# Designing a nanobody against a Mollyvirus protein

The target is the dATP/dGTP diphosphohydrolase N-terminal domain-containing protein from Mollyvirus.

Target sequence: MDRDSSWLMVNKPRDPNDKSSRSILTSPEVIMFVEQMQFELLDNKRKGEWRDFTDPEKILSELRWHEAKLQVAMRDESDPEKLKELIADCANCLLFLRNALDLNL

Starting nanobody, numbered sequentially: EVQLVESGGGLVQPGRSLTLSCAASGFTFSNYFSGWYRQAPGKQRELVAAILDSSTYYADSVKGRFTISRDNAKNSIYLQMNSLRPEDTALYYCAAGSDSSSPTDYWGQGTQVTVSS

Predicted structure:
Amino acid sequence: MDRDSSWLMVNKPRDPNDKSSRSILTSPEVIMFVEQMQFELLDNKRKGEWRDFTDPEKILSELRWHEAKLQVAMRDESDPEKLKELIADCANCLLFLRNALDLNL
Amino acid sequence: EVQLVESGGGLVQPGRSLTLSCAASGFTFSNYFSGWYRQAPGKQRELVAAILDSSTYYADSVKGRFTISRDNAKNSIYLQMNSLRPEDTALYYCAAGSDSSSPTDYWGQGTQVTVSS
Repeated sequence: MDRDSSWLMVNKPRDPNDKSSRSILTSPEVIMFVEQMQFELLDNKRKGEWRDFTDPEKILSELRWHEAKLQVAMRDESDPEKLKELIADCANCLLFLRNALDLNL
Repeated sequence: EVQLVESGGGLVQPGRSLTLSCAASGFTFSNYFSGWYRQAPGKQRELVAAILDSSTYYADSVKGRFTISRDNAKNSIYLQMNSLRPEDTALYYCAAGSDSSSPTDYWGQGTQVTVSS
């Protein structure tokens, strides 16, 4: 059972007249990407709880760091698994930013 | 304990050159992504240059003027800054990750570069 897909749903109504509507992840590519993001969060857990990363300026600095790693890896034609990791690291910085700006619903 | 110690900052005239150094103890630069940030007063911190193995990254604003390098024997990284402009005035920080997959873990105290007539 994939518990992570149920936790990644955003409970934000798209239709103000449909209070029962829920978003369900249906695209395999999106599910795979979210699973990679979650794996990288677990792999980095020794550095602390990611929700405690609350300074937007520091988060943006970390995004630039990971983006630079990704650019180097793409230029050097690194193996696909490294690229998946670095892309997920960048996406997780955006998740931290969304959380630090109190934009999770 | 990990320490990153920057040196080589100073006051220079526009168009001149300056070399920044960052020496590490308790940490080895080889095989780790490392580099230089800068922050001017009232501005956001900017990644200027980074190095992993022999591969380098440069911000567009410094490309062609700045060169990052690493000397593994001295456990140091360097930033050669040529054709300096007043806009390069900032506090420059050495930074490094503790492994290839981690966020930036280590920071120096910074060295001031001031470019002024």

All structures and binding outcomes here are computed predictions, not measurements.

## CDR3 and the neighboring loops

Design 1. With the starting nanobody as the parent sequence, what do Gly35Leu in CDR1 and Pro103Asn and Asp105Trp in CDR3 do?

Result: They are predicted to diminish binding greatly. Asp105 had a salt bridge to target Lys47 that tryptophan cannot form, and leucine may crowd the space by target Trp65, which Gly35 only brushes. Both are inferences, since the variant cannot be placed reliably on the target.

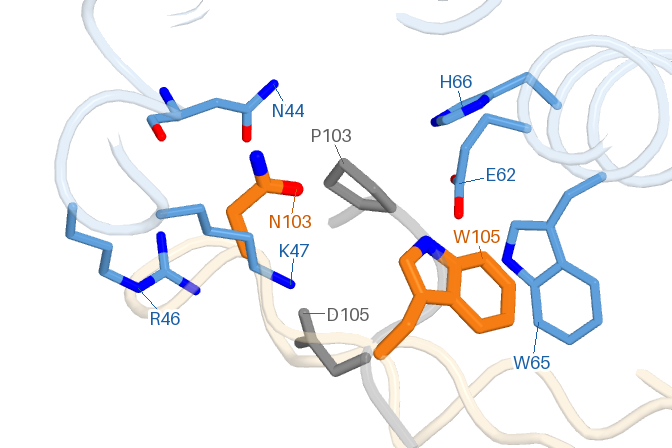
Pro103Asn and Asp105Trp, overlaid on the parent's pose near target Lys47 and Glu62, with old side chains gray, new ones orange and target residues blue. Here and below, any dashes link polar atoms that lie close in one sampled model; the description keeps to bonds found in a majority of the models.

Design 2. How does the parent sequence fare with Ser101His and Thr104Ile, both in CDR3?

Result: This design comes out far ahead in the prediction and becomes the parent sequence. Where Ser101 made only glancing contacts, His101 lies against target Asp43 and Asn44 and hydrogen-bonds to Asp43. Ile104 gives up threonine's hydrogen bond to target Trp65 but packs against both that ring and Glu62, a plausible home for a nonpolar side chain. Binder Ser102 trades its bond to target Lys47 for bonds to Asn44, Glu62 and His66. Neither swap can be credited alone.

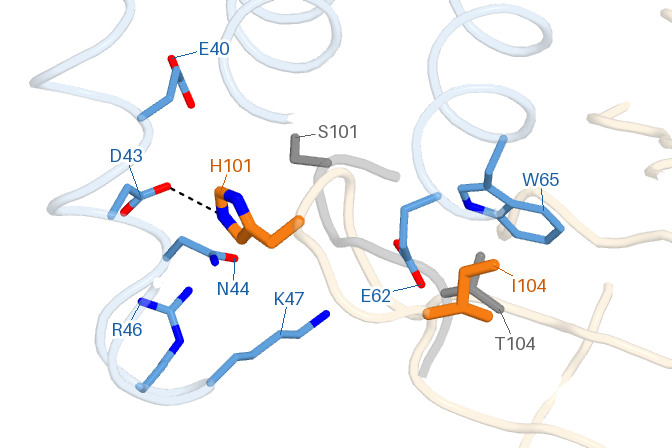
Ser101His and Thr104Ile near target Asp43, Asn44 and Trp65, with the old binder overlaid on the new pose.

Design 3. What follows from Tyr57Asp in CDR2 with Asp99Trp and Ser102His in CDR3?

Result: Predicted binding is much weaker, and no dependable complex emerges. The swaps remove a ring resting on target Ala68 and Gln71, a charge paired with Lys47, and a small side chain bonded to Glu62 and His66. Any of these losses could matter.

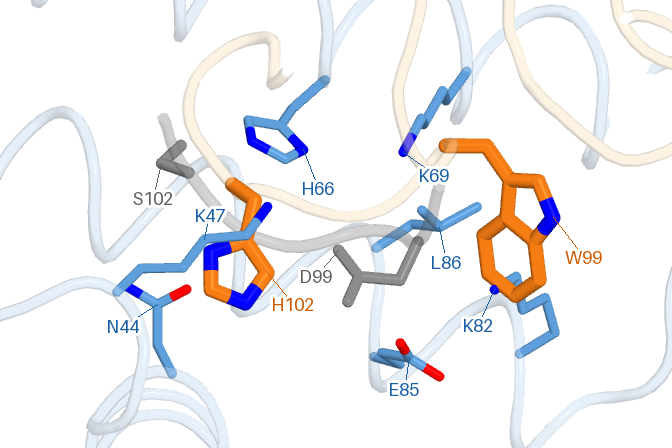
Ser102His and Asp99Trp, overlaid on the parent's pose near target Lys47, His66 and Lys69.

Design 4. What if His101Ser restores the original serine, alongside Pro103Gly and the CDR1 swap Phe29Ile?

Result: The combination is computed to be unfavorable. Ser101 loses histidine's hold on target Asp43. Gly103 makes backbone hydrogen bonds to target Trp65 and His66, but gives up proline's packing on Lys47 and Phe53 and may loosen the loop. Neither residue at binder position 29 touches the target consistently.

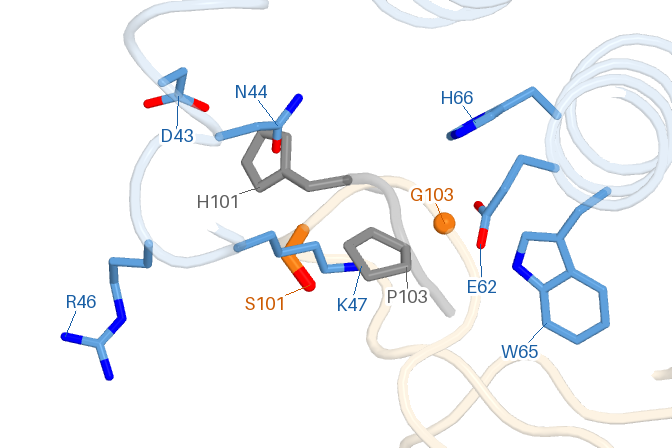
His101Ser and Pro103Gly beside target Asp43, Lys47 and His66.

Design 5. How do Phe33Met, Tyr57Trp and Pro103Tyr, one in each CDR, affect binding?

Result: Together they are predicted to boost binding, and all three enter the parent sequence. Tyr103 reaches into a pocket lined by target Asn44, Phe53, Glu62, His66 and Phe96, whose mix of rings and polar groups should suit tyrosine. Trp57 retains the packing on target Ala68 and Gln71, extends it to Val72 and hydrogen-bonds to Gln71. Met33 stays on target Trp65 and Lys69 but loses Ala68. Broader aromatic packing is a likely explanation, though no swap is isolated.

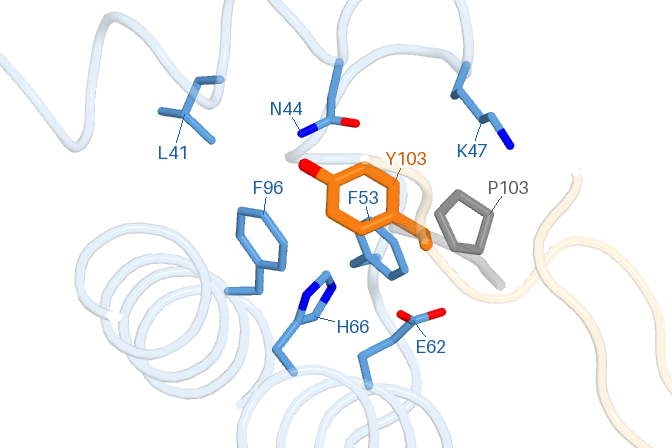
Pro103Tyr among target Asn44, Phe53, Glu62, His66 and Phe96.

## Around target Lys47, Trp65 and Lys69

Design 6. What is the effect of Ser34Tyr in CDR1 with Asp99Glu and Ser102Val?

Result: The design falls behind the parent sequence in the prediction. Asp99 now pairs with target Arg46, and the longer glutamate loses that salt bridge despite having the same charge. Val102 has no hydroxyl for target Lys47 and settles against Asn44, His66 and Asp89. Tyr34, like the serine, only grazes target Trp65.

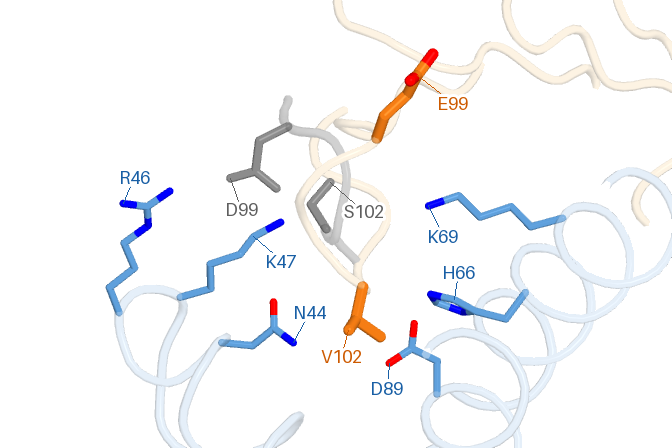
Ser102Val and Asp99Glu near target Arg46, Lys47 and His66.

Design 7. Where does the prediction put Met33Thr combined with Ser100Gln and Ile104Lys in CDR3?

Result: It comes out far behind, with no reliable bound arrangement. Met33 and Ile104 both lay against target Trp65. Shortening one and putting a charge on the other probably spoils the nonpolar cover for that ring. Ser100 bonded to target Lys69 through its backbone, so glutamine's role is unclear.

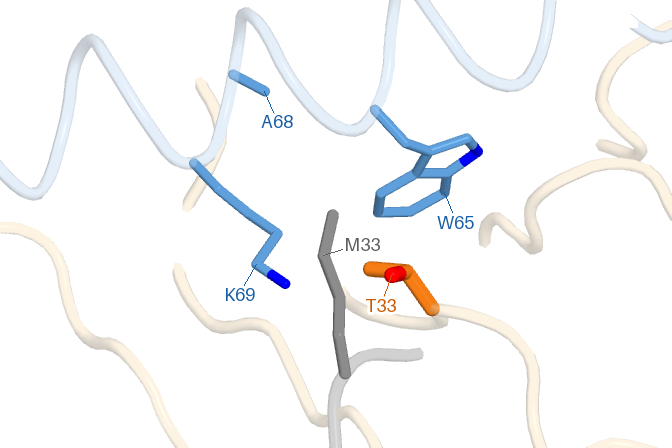
Met33Thr beside target Trp65, Ala68 and Lys69.

Design 8. What happens when CDR3 takes Ser98Trp, Ser102Lys and Tyr103Met?

Result: Predicted binding is weaker. Both serines lose their hydrogen bonds to target Lys47, and Met103 keeps Phe53 and Glu62 but no longer packs on Asn44, His66 or Phe96. New salt bridges, including one from Lys102 to target Asp89, apparently do not compensate.

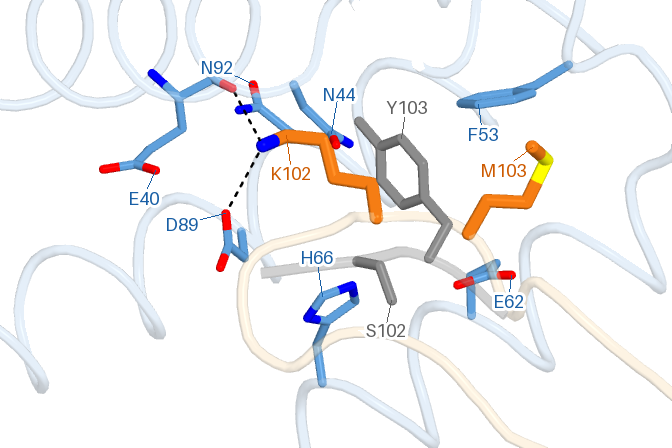
Ser102Lys and Tyr103Met near target Phe53 and Asp89, with the old binder overlaid on the new pose.

Design 9. How does a design with Trp57Met, Ser98Asp and Ser102Gln compare?

Result: These swaps are computed to be strongly unfavorable. Met57 lacks tryptophan's hydrogen bond to target Gln71 and its reach to Val72. Asp98 and Gln102 only skim target Lys47, to which both serines had bonded. An acid placed near a lysine does not guarantee a salt bridge.

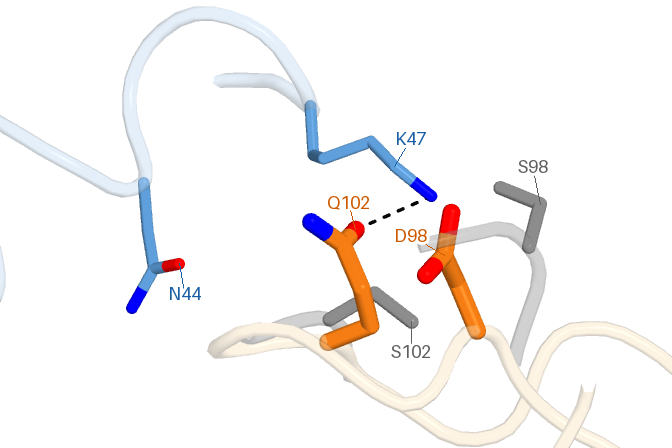
Ser102Gln and Ser98Asp beside target Asn44 and Lys47.

Design 10. What comes of the reversion Trp57Tyr together with Tyr103Asp and Ile104Pro?

Result: The set is predicted to diminish binding sharply, leaving the binder's placement uncertain. Tyrosine at 57 was compatible with earlier complexes, so suspicion falls on CDR3. Asp103 would put a negative charge near target Glu62, and Pro104 has no backbone NH, which may cost isoleucine's backbone bond to that same residue.

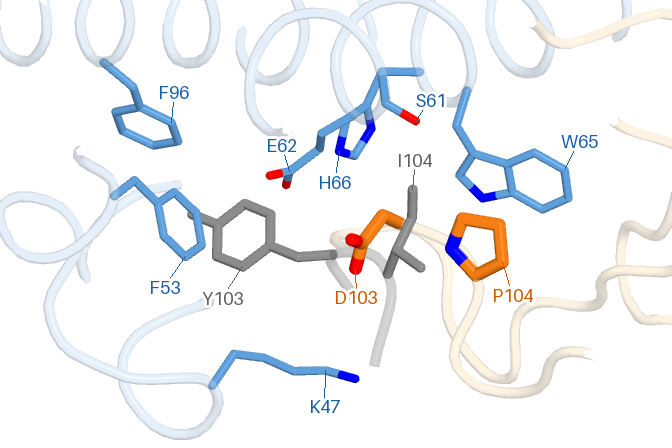
Tyr103Asp and Ile104Pro near target Phe53, Glu62 and Trp65.

Design 11. How does the parent sequence respond to Ser34Phe and Ser98Gly?

Result: Predicted binding is essentially unchanged, and the parent sequence stays as it is. Phe34 remains at the fringe of target Trp65, while Gly98 loses the hydrogen bond to Lys47. Unless the swaps offset each other, that bond seems to contribute little.

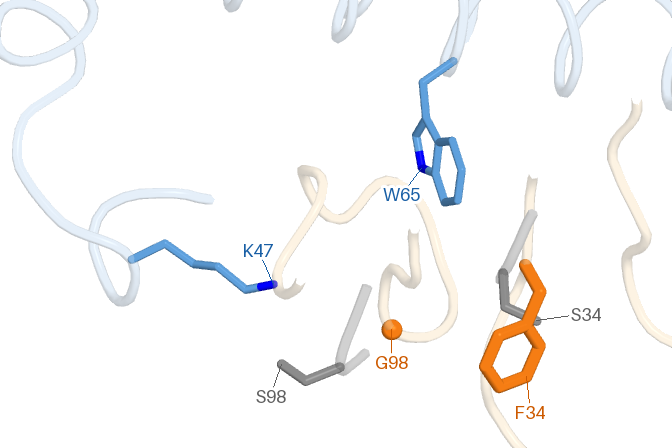
Ser98Gly and Ser34Phe with target Lys47 and Trp65.

## The CDR2 edge and the Phe53 pocket

Design 12. What do Ser55Asn and Thr56Pro in CDR2 do alongside Ile104Leu?

Result: They come out behind in the prediction. Asn55 keeps the bond to target Asp76 and adds contacts with Val72 and Arg75, while Pro56 retains the backbone bond to Arg75. Leu104 loses packing on target Ser61, and binder Leu52 slips off Lys69. Design 11 tolerates similar losses, so the contacts do not readily explain this outcome.

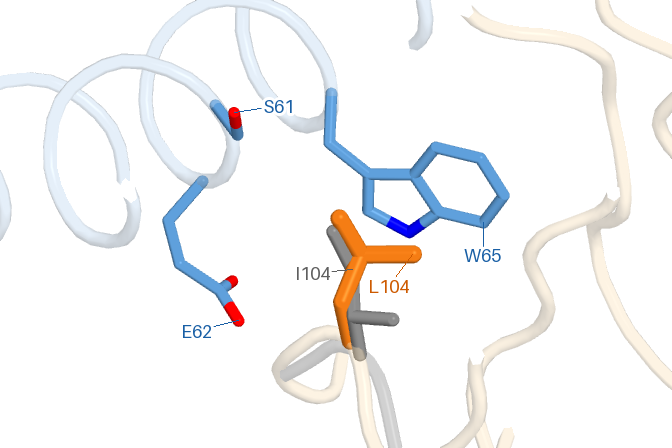
Ile104Leu beside target Ser61, Glu62 and Trp65.

Design 13. What is predicted for Ser34Met, Trp57Thr and Tyr103Phe?

Result: Predicted binding is far weaker. Thr57 still hydrogen-bonds to target Gln71, but its packing shrinks to Ala68. Phe103 stays in the pocket yet, lacking the hydroxyl, no longer packs on target Asn44. Met34 hardly engages the target, so reduced coverage at 57, 103 or both is the likelier cause.

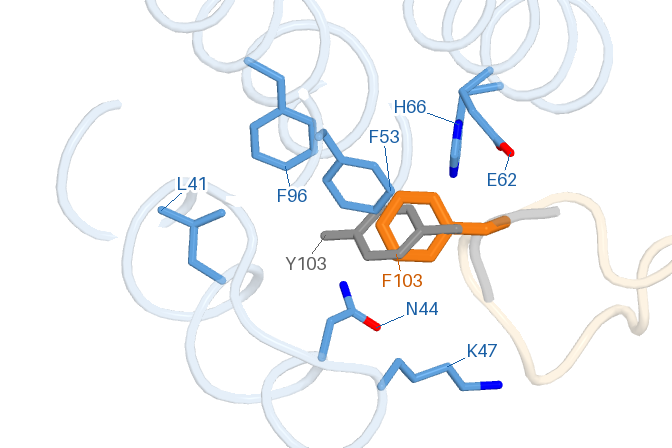
Tyr103Phe among target Asn44, Phe53 and Phe96.

Design 14. How do Met33Trp, Ser102Gln and Tyr103Leu fare together?

Result: They are computed to be unfavorable. Trp33 adds contact with target Val72, but Gln102 loses the bond to Lys47, and Leu103 packs only on Phe53 and Glu62. Like methionine, leucine appears to fill this pocket less fully than tyrosine.

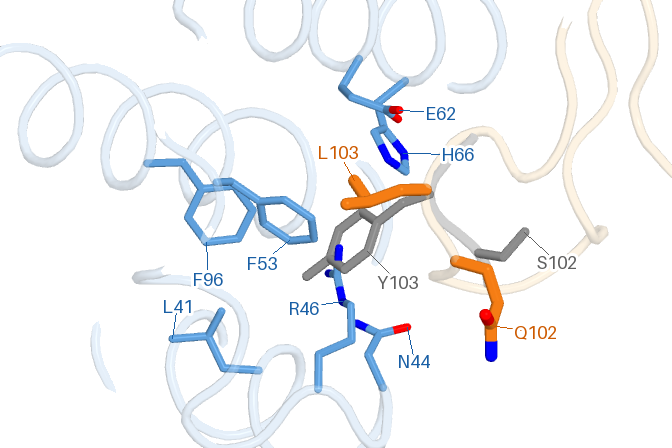
Tyr103Leu and Ser102Gln near target Asn44, Phe53 and Glu62.

## CDR3 and its charged surroundings

Design 15. What happens with Gly97Asp, Ser98Asp and His101Gly, all in CDR3?

Result: Predicted binding is stronger, and this becomes the parent sequence. Where glycine barely reached target Trp65, Asp97 packs on it, hydrogen-bonds to it and forms a salt bridge with Lys69. Asp98 turns serine's hydrogen bond to target Lys47 into a salt bridge, while Gly101 gives up histidine's bond and packing with Glu85. Pairing with the lysines plausibly outweighs that loss. Ser98Asp forms no such bridge in design 9, so its effect seems to depend on its neighbors.

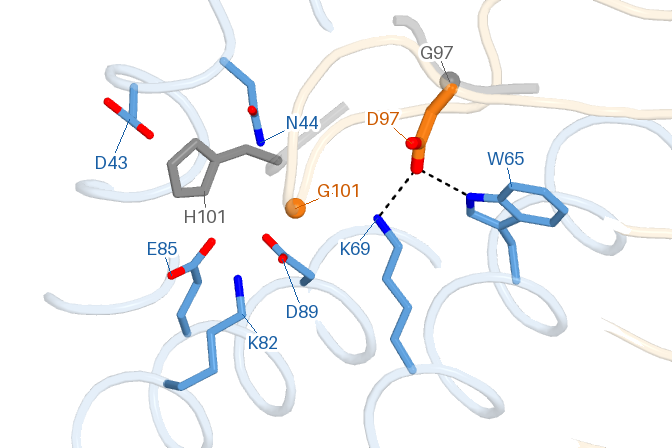
His101Gly and Gly97Asp near target Trp65, Lys69 and Glu85.

Design 16. What do the aromatic swaps Met33Tyr, Gly35Phe and Tyr103Phe bring?

Result: They are predicted to diminish binding greatly, and no trustworthy complex is found. Binder positions 33 and 35 both lie by target Trp65, where added rings may not fit. Design 1 also enlarges Gly35 and design 13 also carries Tyr103Phe, so there is more than one suspect.

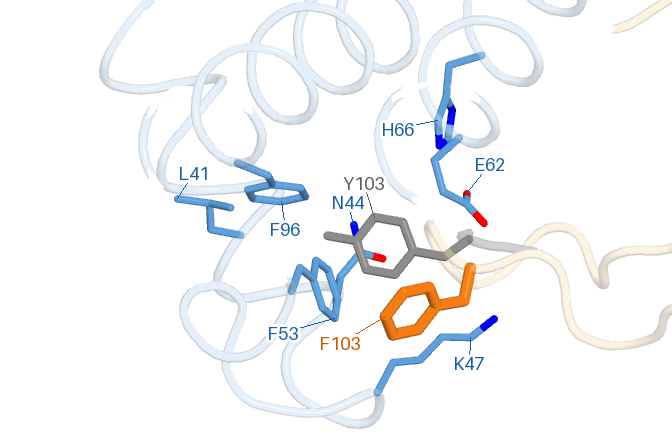
Tyr103Phe with target Asn44, Phe53, Glu62 and Phe96.

Design 17. How do the charged swaps Ser34Arg, Ser102Asp and Tyr103Glu play out?

Result: The prediction puts this design behind. Glu103 exchanges tyrosine's pocket packing for a probably repulsive approach to target Glu62. Asp102 leaves target Lys47 for Asn44 and His66, and Arg34 stays peripheral. The value of an acid in this loop appears to depend on what it faces.

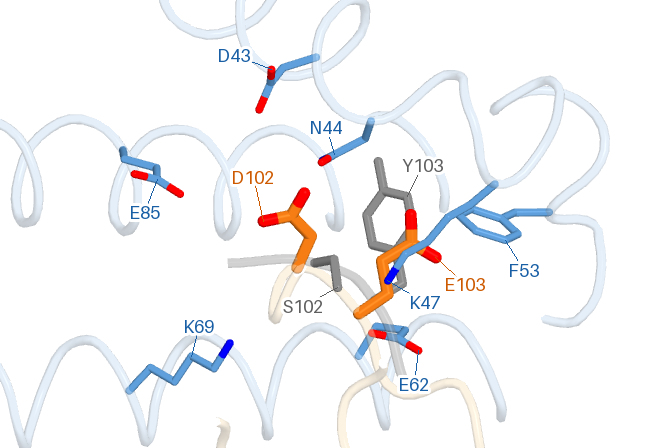
Ser102Asp and Tyr103Glu near target Asn44, Lys47 and Glu62.

Design 18. What is the outcome of Leu52Asp in CDR2 with Ser102Tyr?

Result: The pair is computed to be highly unfavorable. Asp52 loses leucine's light touch on target Lys69. Tyr102 drops the bond to target Lys47 and packs on Asn44, Trp50, Phe53 and Phe96, largely the pocket used by binder Tyr103. Meanwhile binder Asp97 loses its salt bridge to Lys69 and ends up near target Glu62, suggesting that the new packing comes with a displaced loop.

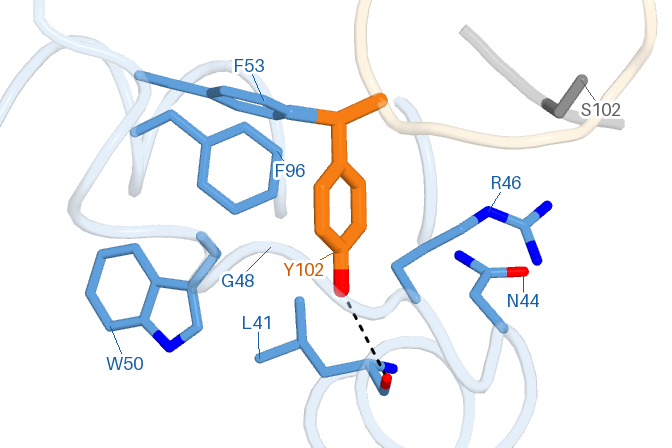
Ser102Tyr near target Trp50, Phe53 and Phe96, with the old binder overlaid on the new pose.

## The whole interface

Design 15 is the best overall, with predicted binding far stronger than at the start and a confidently modelled interface. Relative to the starting nanobody, it carries Phe33Met, Tyr57Trp, Gly97Asp, Ser98Asp, Ser101Gly, Pro103Tyr and Thr104Ile.

Final sequence: EVQLVESGGGLVQPGRSLTLSCAASGFTFSNYMSGWYRQAPGKQRELVAAILDSSTWYADSVKGRFTISRDNAKNSIYLQMNSLRPEDTALYYCAADDDSGSYIDYWGQGTQVTVSS

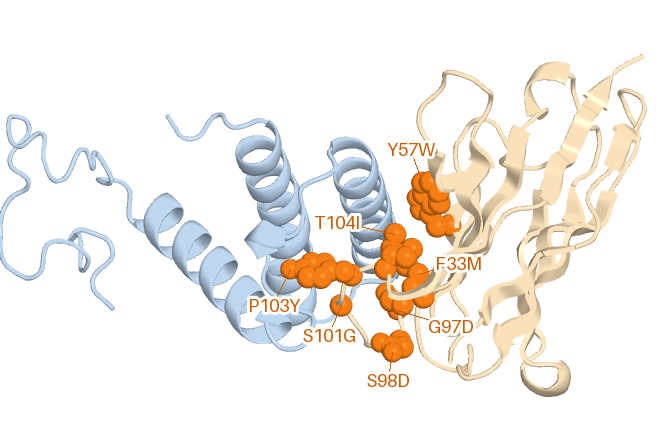
The final complex, with the target pale blue, the binder pale orange and side chains that differ from the start as orange spheres.

Because swaps always come in groups, preferences at single positions are inferences. The predictions favor nonpolar cover for target Trp65 from binder Met33 and Ile104, supported by Tyr37, Leu47 and Ala95. They also favor large aromatics with a polar group at two sites: Trp57 over target Ala68, Gln71 and Val72, and Tyr103 against target Phe53 and Phe96.

Around this core, they favor aspartates at binder positions 97, 98, 99 and 105, facing target Lys69, Lys47 and Arg46. A small serine suits position 102, where every design with a replacement comes out behind. Binder Ser55 and Thr56 add hydrogen bonds to target Asp76 and Arg75.

The predictions argue against bulk at binder positions 35 and 102, smaller side chains at 57 and 103, lysine or proline at 104, and acids placed close to target Glu62.